User: The target is a DsrE/DsrF-like family protein: MELMKVVFHINEIDKWKTVLANTNNFIKDIGKENVKVEIVANGAAVLIFATSDQNKKNIEIDEISRLSTIGVKINLCKNSLIGFDINDTTLPEYTEVVPSAITKLVKLQMEGYAYIKP

The starting antibody Fv is: VH: QVQLVQSGAEVKKPGASVKVSCKAFGYFDTYQLMHWVRQAPGQGLEWVGWIFLFLDFGRYAQKFQGRVTMTRDTSISTAYMELSRLRSDDTAVYYCARYDFSNGQNSLQYWGQGTMVTVSS VL: DIQMTQSPSSVSASVGDRVTIACQASQSIENSVNWYQQRPGKAPQLLIYKASNLASGVPSRFSGSGSGTDFTLTINSLQPEDFATYYCQQDFNMRLTFGGGTKLEIK

The predicted pose of the binder on its target:
Amino acid sequence: MELMKVVFHINEIDKWKTVLANTNNFIKDIGKENVKVEIVANGAAVLIFATSDQNKKNIEIDEISRLSTIGVKINLCKNSLIGFDINDTTLPEYTEVVPSAITKLVKLQMEGYAYIKP
Amino acid sequence: QVQLVQSGAEVKKPGASVKVSCKAFGYFDTYQLMHWVRQAPGQGLEWVGWIFLFLDFGRYAQKFQGRVTMTRDTSISTAYMELSRLRSDDTAVYYCARYDFSNGQNSLQYWGQGTMVTVSS
Amino acid sequence: DIQMTQSPSSVSASVGDRVTIACQASQSIENSVNWYQQRPGKAPQLLIYKASNLASGVPSRFSGSGSGTDFTLTINSLQPEDFATYYCQQDFNMRLTFGGGTKLEIK
Repeated sequence: MELMKVVFHINEIDKWKTVLANTNNFIKDIGKENVKVEIVANGAAVLIFATSDQNKKNIEIDEISRLSTIGVKINLCKNSLIGFDINDTTLPEYTEVVPSAITKLVKLQMEGYAYIKP
Repeated sequence: QVQLVQSGAEVKKPGASVKVSCKAFGYFDTYQLMHWVRQAPGQGLEWVGWIFLFLDFGRYAQKFQGRVTMTRDTSISTAYMELSRLRSDDTAVYYCARYDFSNGQNSLQYWGQGTMVTVSS
Repeated sequence: DIQMTQSPSSVSASVGDRVTIACQASQSIENSVNWYQQRPGKAPQLLIYKASNLASGVPSRFSGSGSGTDFTLTINSLQPEDFATYYCQQDFNMRLTFGGGTKLEIK
């Protein structure tokens, strides 16, 4: 059984809704056991995680958390987090901080991931 | 088009607090940052901080840390900056300015008209 | 914090002159510099973003150049409405810093 591998690149915060919908549709269409999905966020897209108040959750964060439980990898660019003064210790445990979004995207593509930027 | 309209001038005594409002008219994009920048009479521009309009999250310049609070009320398209324990060297015009990420034009494109805050004994 | 050193602090020029204003960053900021014009008693207005891109509605006599640490704003064929104060500003991170300003006065 051949895995279908995709990486979604987000660098605008308003693209989260589209990427999450696309991820759900892809998993539904192919089946979760037949896919590998990674999301790489940089730029303003990392601001979705910039919450200091647990009472101010949003639908996108809840959906990202749910997708992570079924194996979707969530990668956040360290340079972008630094640029917005977002402390790594405030990020959900399911996230991975990568030194450079571009390097991660290149490595995934070299591993056969299809690159999609909505 | 967006227009930012700020609250009127304030005269305060040392030790008081001031809260400046910045109301957006037109498209209110909560996916952007509202920065606050001040300018003392005859001086240059000084960054105070920013608030992310979507999540009520922000960061402040170190010299204002502990004295400034930035908030917003998205139901009325308004951002606020409150500065406490005022001193005479806080006398300045305070601007709100929206930092837009759209289409790679990363910049402070929209500015309020400014609010003069005078701190005097 | 990233410091922005702007020079000169003032310049006198005549209508029709070419004026160049310099800005130097304390570290490489790639092309993350913006330029603003401020008329007396008014809010700043964006002229140039990302070192060299004209903002909407800005006359083509304004141009920006540079990368890394050294940046310039050039005004070709100075007009009466250009007599104002000019600021550079870095946004390499969101802790914004401004140059000290350059006051452009009529000779």

Where do they meet?

Model: On a largely hydrophobic patch around target Ile13, Ala44, Leu47, Ile48 and Phe84, bordered by Asp85. HC and LC mark the binder's heavy and light chains, each numbered sequentially; unlabelled residues are the target's. All structures and outcomes here come from computed models of the interface, not measurements.

User: Does HC Phe54→Tyr make this a better or a worse binder?

Model: A better one, by prediction. In CDR-H2, phenylalanine rests against Asn58. Tyrosine keeps that contact, reaches Ile48 and Glu60, and hydrogen-bonds to Glu60, so its hydroxyl probably explains the gain. This variant becomes the incumbent, the best design so far and the basis for further replacements.

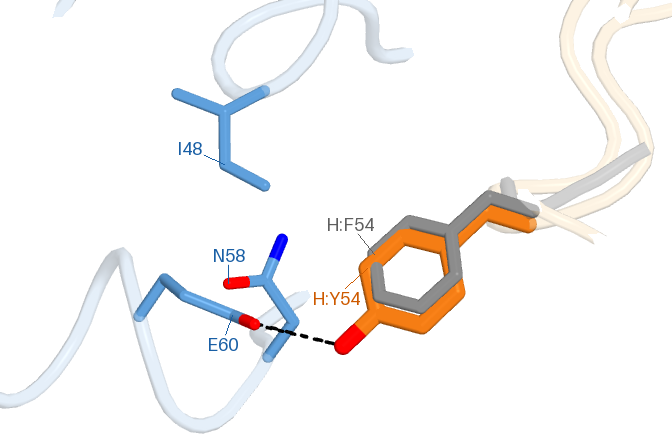
HC Phe54→Tyr beside Ile48, Asn58 and Glu60, with the old side chain gray, the new orange and target residues blue. The close-ups each come from a single predicted structure, whose polar contacts are dashed; the text counts only contacts that most of the models share.

User: Suppose HC Asp56→Gly is present. Is the binder poorer?

Model: No, it is predicted to be better, and becomes the incumbent. The aspartate's original salt bridge with Lys56 has already faded to a glancing contact. Glycine only grazes Ser52, while HC Trp50 gains contact with Leu47. Shedding an underused charge may help the loop settle.

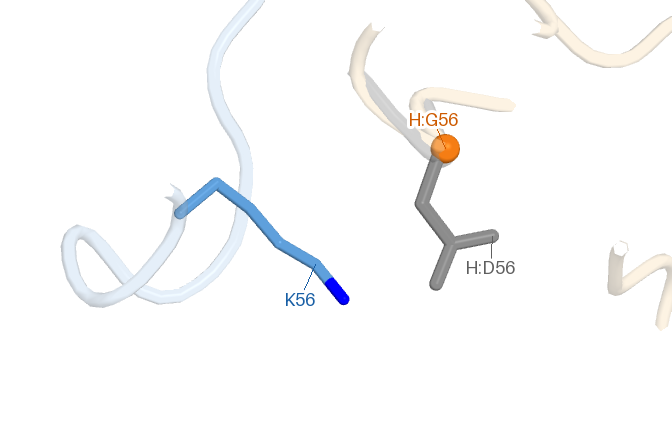
HC Asp56→Gly beside target Lys56.

User: With HC Phe57→Lys, would you call the result stronger or weaker?

Model: Much weaker, in the model. Phenylalanine lies against Ala50 and Ile86. Lysine keeps Ala50 but trades Ile86 for a salt bridge and a backbone hydrogen bond with Asp85, while HC Arg59 loses its own bond to that backbone. The new charge may compete for a partner already engaged.

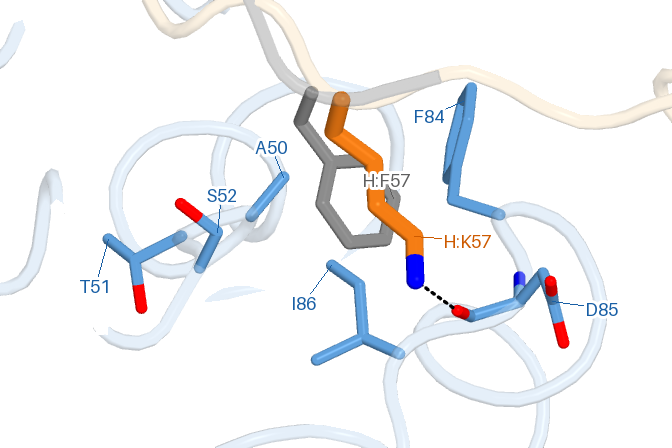
HC Phe57→Lys near target Ala50, Asp85 and Ile86.

User: Is the binder better or worse with LC Asn93→Arg?

Model: Neither; predicted binding stays comparable, and the incumbent stands. This CDR-L3 position exchanges contact with Gly83 for Ile82. Elsewhere, HC Arg59 gains a salt bridge with Asp85 and HC Phe57 loses Ile86, possibly an even trade.

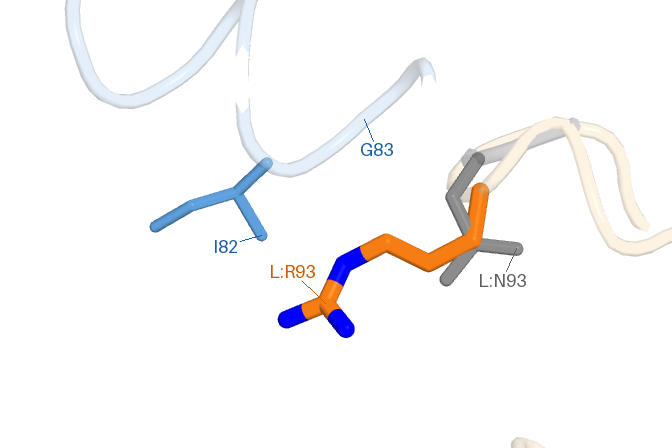
LC Asn93→Arg beside target Ile82 and Gly83.

User: Suppose we have HC Phe57→Trp. Does binding suffer?

Model: Yes, it is expected to. Tryptophan retains Ala50 and Ile86 and adds Thr51, but LC Arg95 loses its packing against Asp85. The larger ring may be awkward here, though the contacts do not clearly explain the decline.

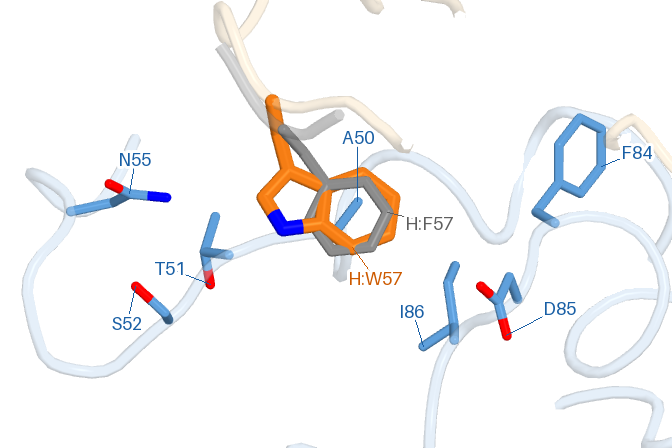
HC Phe57→Trp near target Ala50, Thr51 and Ile86.

User: Stronger or weaker with HC Leu33→Val, HC Leu55→Ser, HC Phe57→Leu and LC Arg95→Phe together?

Model: Far weaker, as modelled. HC Val33 loses Phe84, HC Leu57 loses Ile86, and LC Phe95 touches Asp85 without the salt bridge. HC Ser55 leaves Ile48 and Asn58 for hydrogen bonds with Ala50 and Ser52. These apparently cannot repay the lost packing and charge pairing, though no single replacement can be blamed.

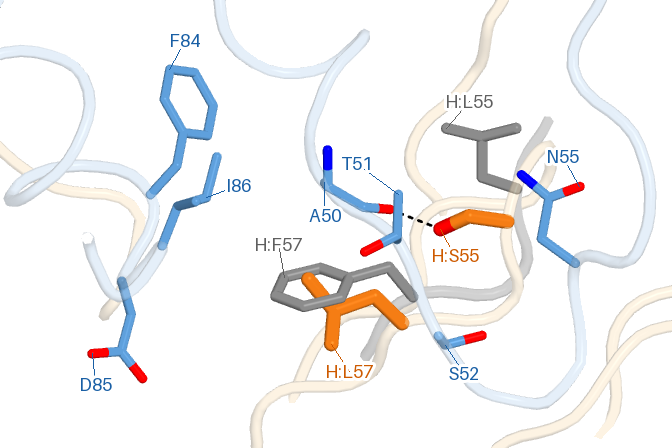
HC Leu55→Ser and HC Phe57→Leu near target Ala50, Ser52 and Ile86.

User: Can you assess whether HC Phe101→Met improves or worsens the binder?

Model: Neither; the prediction is comparable, so phenylalanine stays. At this CDR-H3 position, both side chains meet Ala44, Leu47 and Phe84, suggesting that hydrophobic bulk matters more than aromaticity.

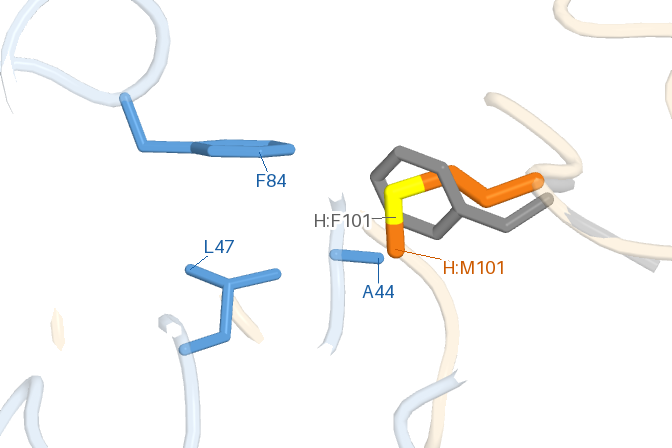
HC Phe101→Met beside target Ala44, Leu47 and Phe84.

User: Suppose a variant carries HC Phe57→Val, HC Phe101→Val, LC Met94→Ser and LC Arg95→Pro. Is it poorer?

Model: Yes, far poorer by prediction. HC Val101 reaches only Ala44, losing Leu47 and Phe84. LC Ser94 keeps the backbone hydrogen bond with Gly83 but also loses Phe84, and LC Pro95 gives up Asp85. HC Val57 exchanges Ile86 for Thr51 and Ser52. Uncovering Phe84 plausibly contributes, but the effects are entangled.

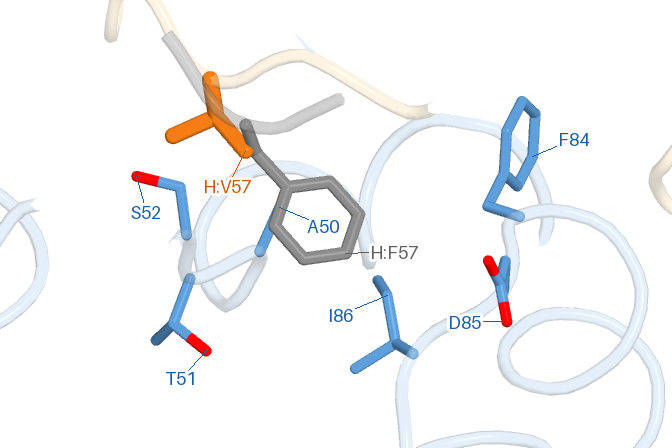
HC Phe57→Val near target Ala50, Thr51, Ser52 and Ile86.

User: Would HC Leu33→Phe, HC Gly56→Tyr, HC Phe57→Leu and HC Arg59→Thr give a stronger or weaker binder?

Model: A much weaker one is predicted. The incumbent uses these positions to reach Phe84, Ala50, Ile86 and Asp85. The variant cannot be placed reliably on the target, so crowding and a lost Asp85 bond are only guesses.

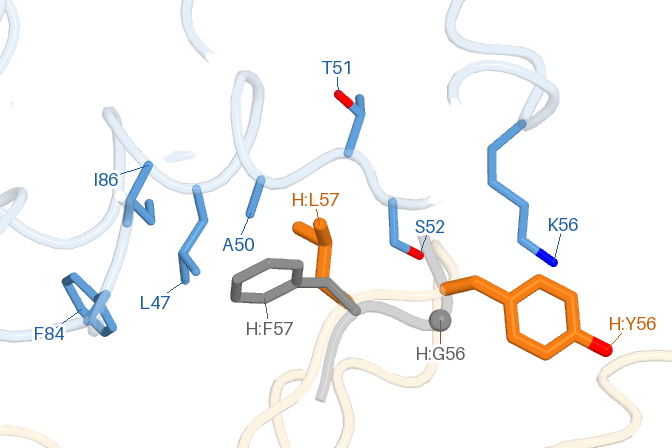
HC Phe57→Leu and HC Gly56→Tyr overlaid on the incumbent's pose, near target Ala50, Ser52 and Ile86.

User: Do HC Phe57→Val, HC Ser102→Asp, LC Val33→Leu and LC Asn93→Arg make it better or worse?

Model: Better, as computed, and all four pass into the incumbent. HC Val57 keeps Ala50 and swaps Ile86 for Thr51, LC Arg93 moves from Gly83 to Ile82, and HC Arg59 gains a salt bridge with Asp85. The other two positions make no consistent target contact before or after. LC Asn93→Arg alone is neutral despite the same bridge forming, so the source of the gain is unresolved.

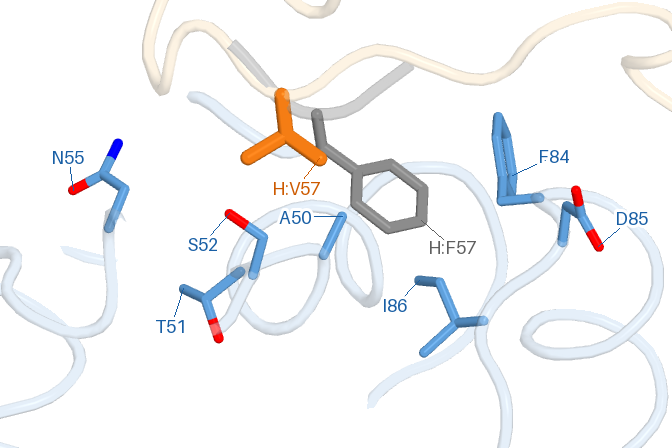
HC Phe57→Val near target Ala50, Thr51 and Ile86.

User: Suppose HC Phe101→Asp is added. Does the binder become poorer?

Model: Yes, far poorer in the model. Contacts with Ala44, Leu47 and Phe84 disappear, and aspartate finds no lasting partner. A short, charged side chain is probably too costly to bury against this nonpolar surface.

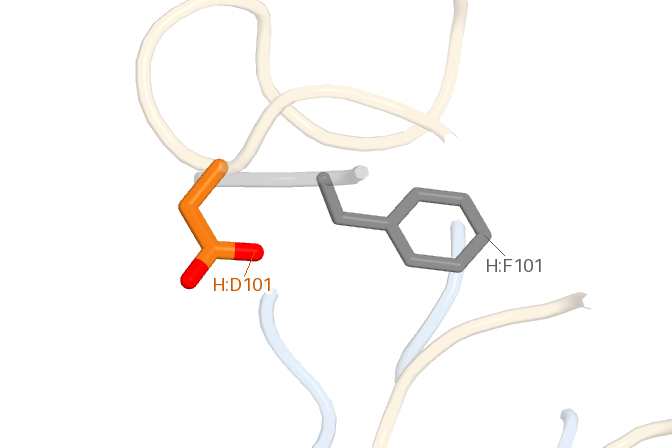
HC Phe101→Asp, with the incumbent overlaid on the variant's pose.

User: If HC Tyr54→Ala is made, is the result stronger or weaker?

Model: Predicted binding is much weaker. Tyrosine lies against Ile48 and hydrogen-bonds to Glu60, whereas alanine reaches neither. This suggests that the ring and its hydroxyl form an important anchor.

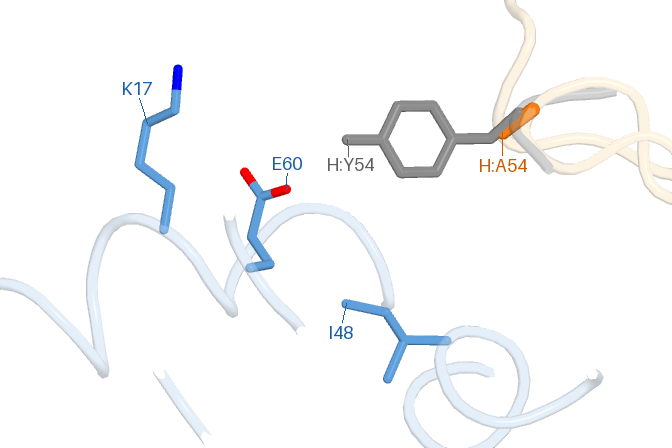
HC Tyr54→Ala near target Lys17, Ile48 and Glu60.

User: How would you judge HC Phe101→Trp, better or worse?

Model: Neither; it is computed to be comparable, leaving the incumbent in place. Tryptophan covers Ala44, Leu47 and Phe84 as phenylalanine does. The patch seems to accept a larger ring without rewarding it.

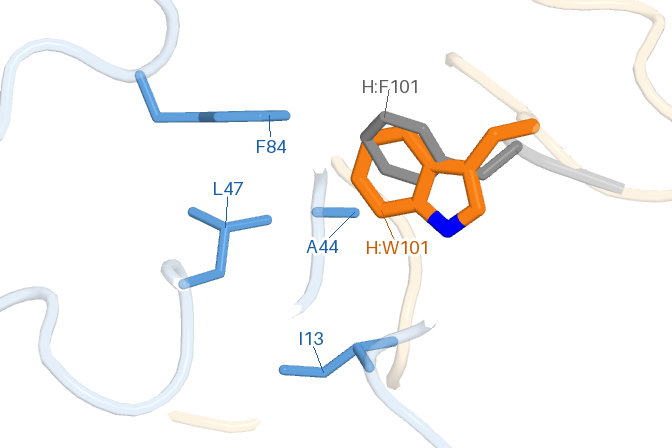
HC Phe101→Trp beside target Ile13, Ala44, Leu47 and Phe84.

User: Suppose LC Phe92→Val is present. Is binding poorer?

Model: No, it is predicted to be about as good, and the incumbent holds. Both side chains merely brush Gly83, which suggests a peripheral position. LC Arg93 loses Ile82 at no evident cost.

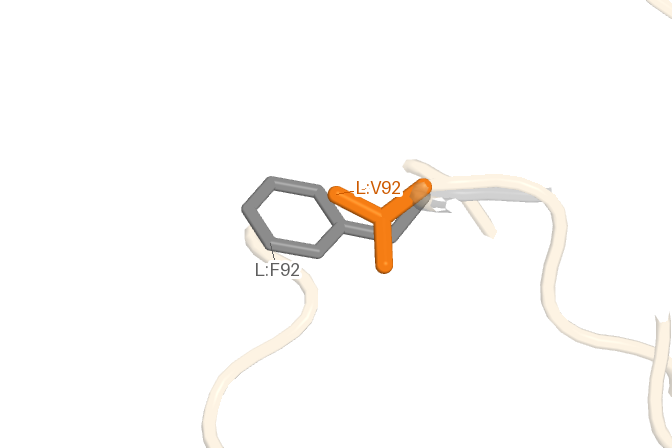
A close-up of LC Phe92→Val.

User: Would you call a variant with HC Phe52→Ile, HC Leu55→Trp, HC Phe101→Tyr and LC Arg95→Asn stronger or weaker?

Model: Far weaker, by prediction. The original residues cover much of the hydrophobic patch, including Ile13, Leu47, Ile48 and Phe84, and supply a salt bridge to Asp85. No trustworthy binding arrangement emerges for the variant, so contacts cannot identify the cause.

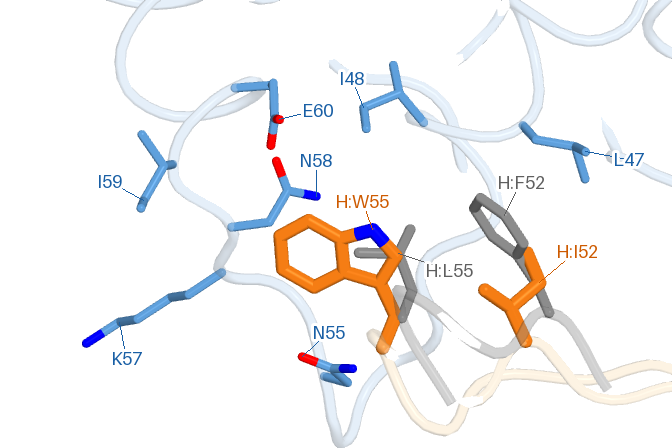
HC Leu55→Trp and HC Phe52→Ile overlaid on the incumbent's pose, near target Leu47, Ile48 and Asn58.

User: Which design is best overall?

Model: The incumbent carrying HC Tyr54, Gly56, Val57 and Asp102 with LC Leu33 and Arg93. It is predicted to bind far better than the start, with a confidently modelled interface.

Its sequence is: VH: QVQLVQSGAEVKKPGASVKVSCKAFGYFDTYQLMHWVRQAPGQGLEWVGWIFLYLGVGRYAQKFQGRVTMTRDTSISTAYMELSRLRSDDTAVYYCARYDFDNGQNSLQYWGQGTMVTVSS VL: DIQMTQSPSSVSASVGDRVTIACQASQSIENSLNWYQQRPGKAPQLLIYKASNLASGVPSRFSGSGSGTDFTLTINSLQPEDFATYYCQQDFRMRLTFGGGTKLEIK

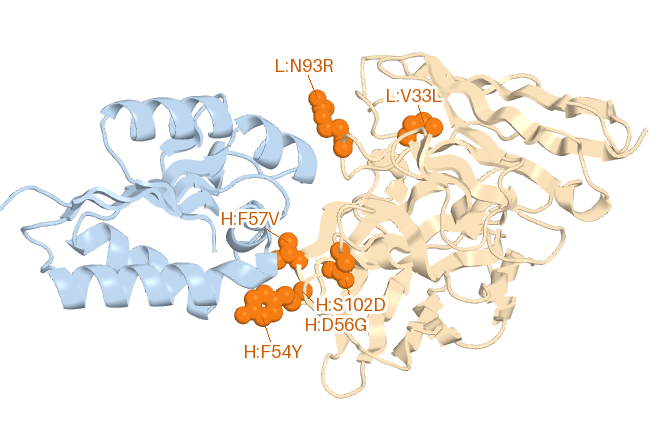
The final complex, with the target pale blue, the binder pale orange and the changed side chains as orange spheres.

User: What does this target want from a binder?

Model: The predictions favor a hydrophobic center with polar anchors around it. HC position 101 suits a large nonpolar side chain, whether phenylalanine, methionine or tryptophan, against Ala44, Leu47 and Phe84. HC Tyr31, Leu33, Trp50, Phe52 and Leu55 and LC Met94 complete that cover, though none is varied alone.

At the edges, they favor HC Tyr54 bonding to Glu60, and the best design pairs both HC Arg59 and LC Arg95 with Asp85. Glycine is preferred to aspartate at HC position 56, and HC position 57 accepts phenylalanine or, in one combination, valine.

They disfavor aspartate at HC position 101, alanine at HC position 54, lysine or tryptophan at HC position 57, and combined replacements that strip contacts from both Phe84 and Asp85.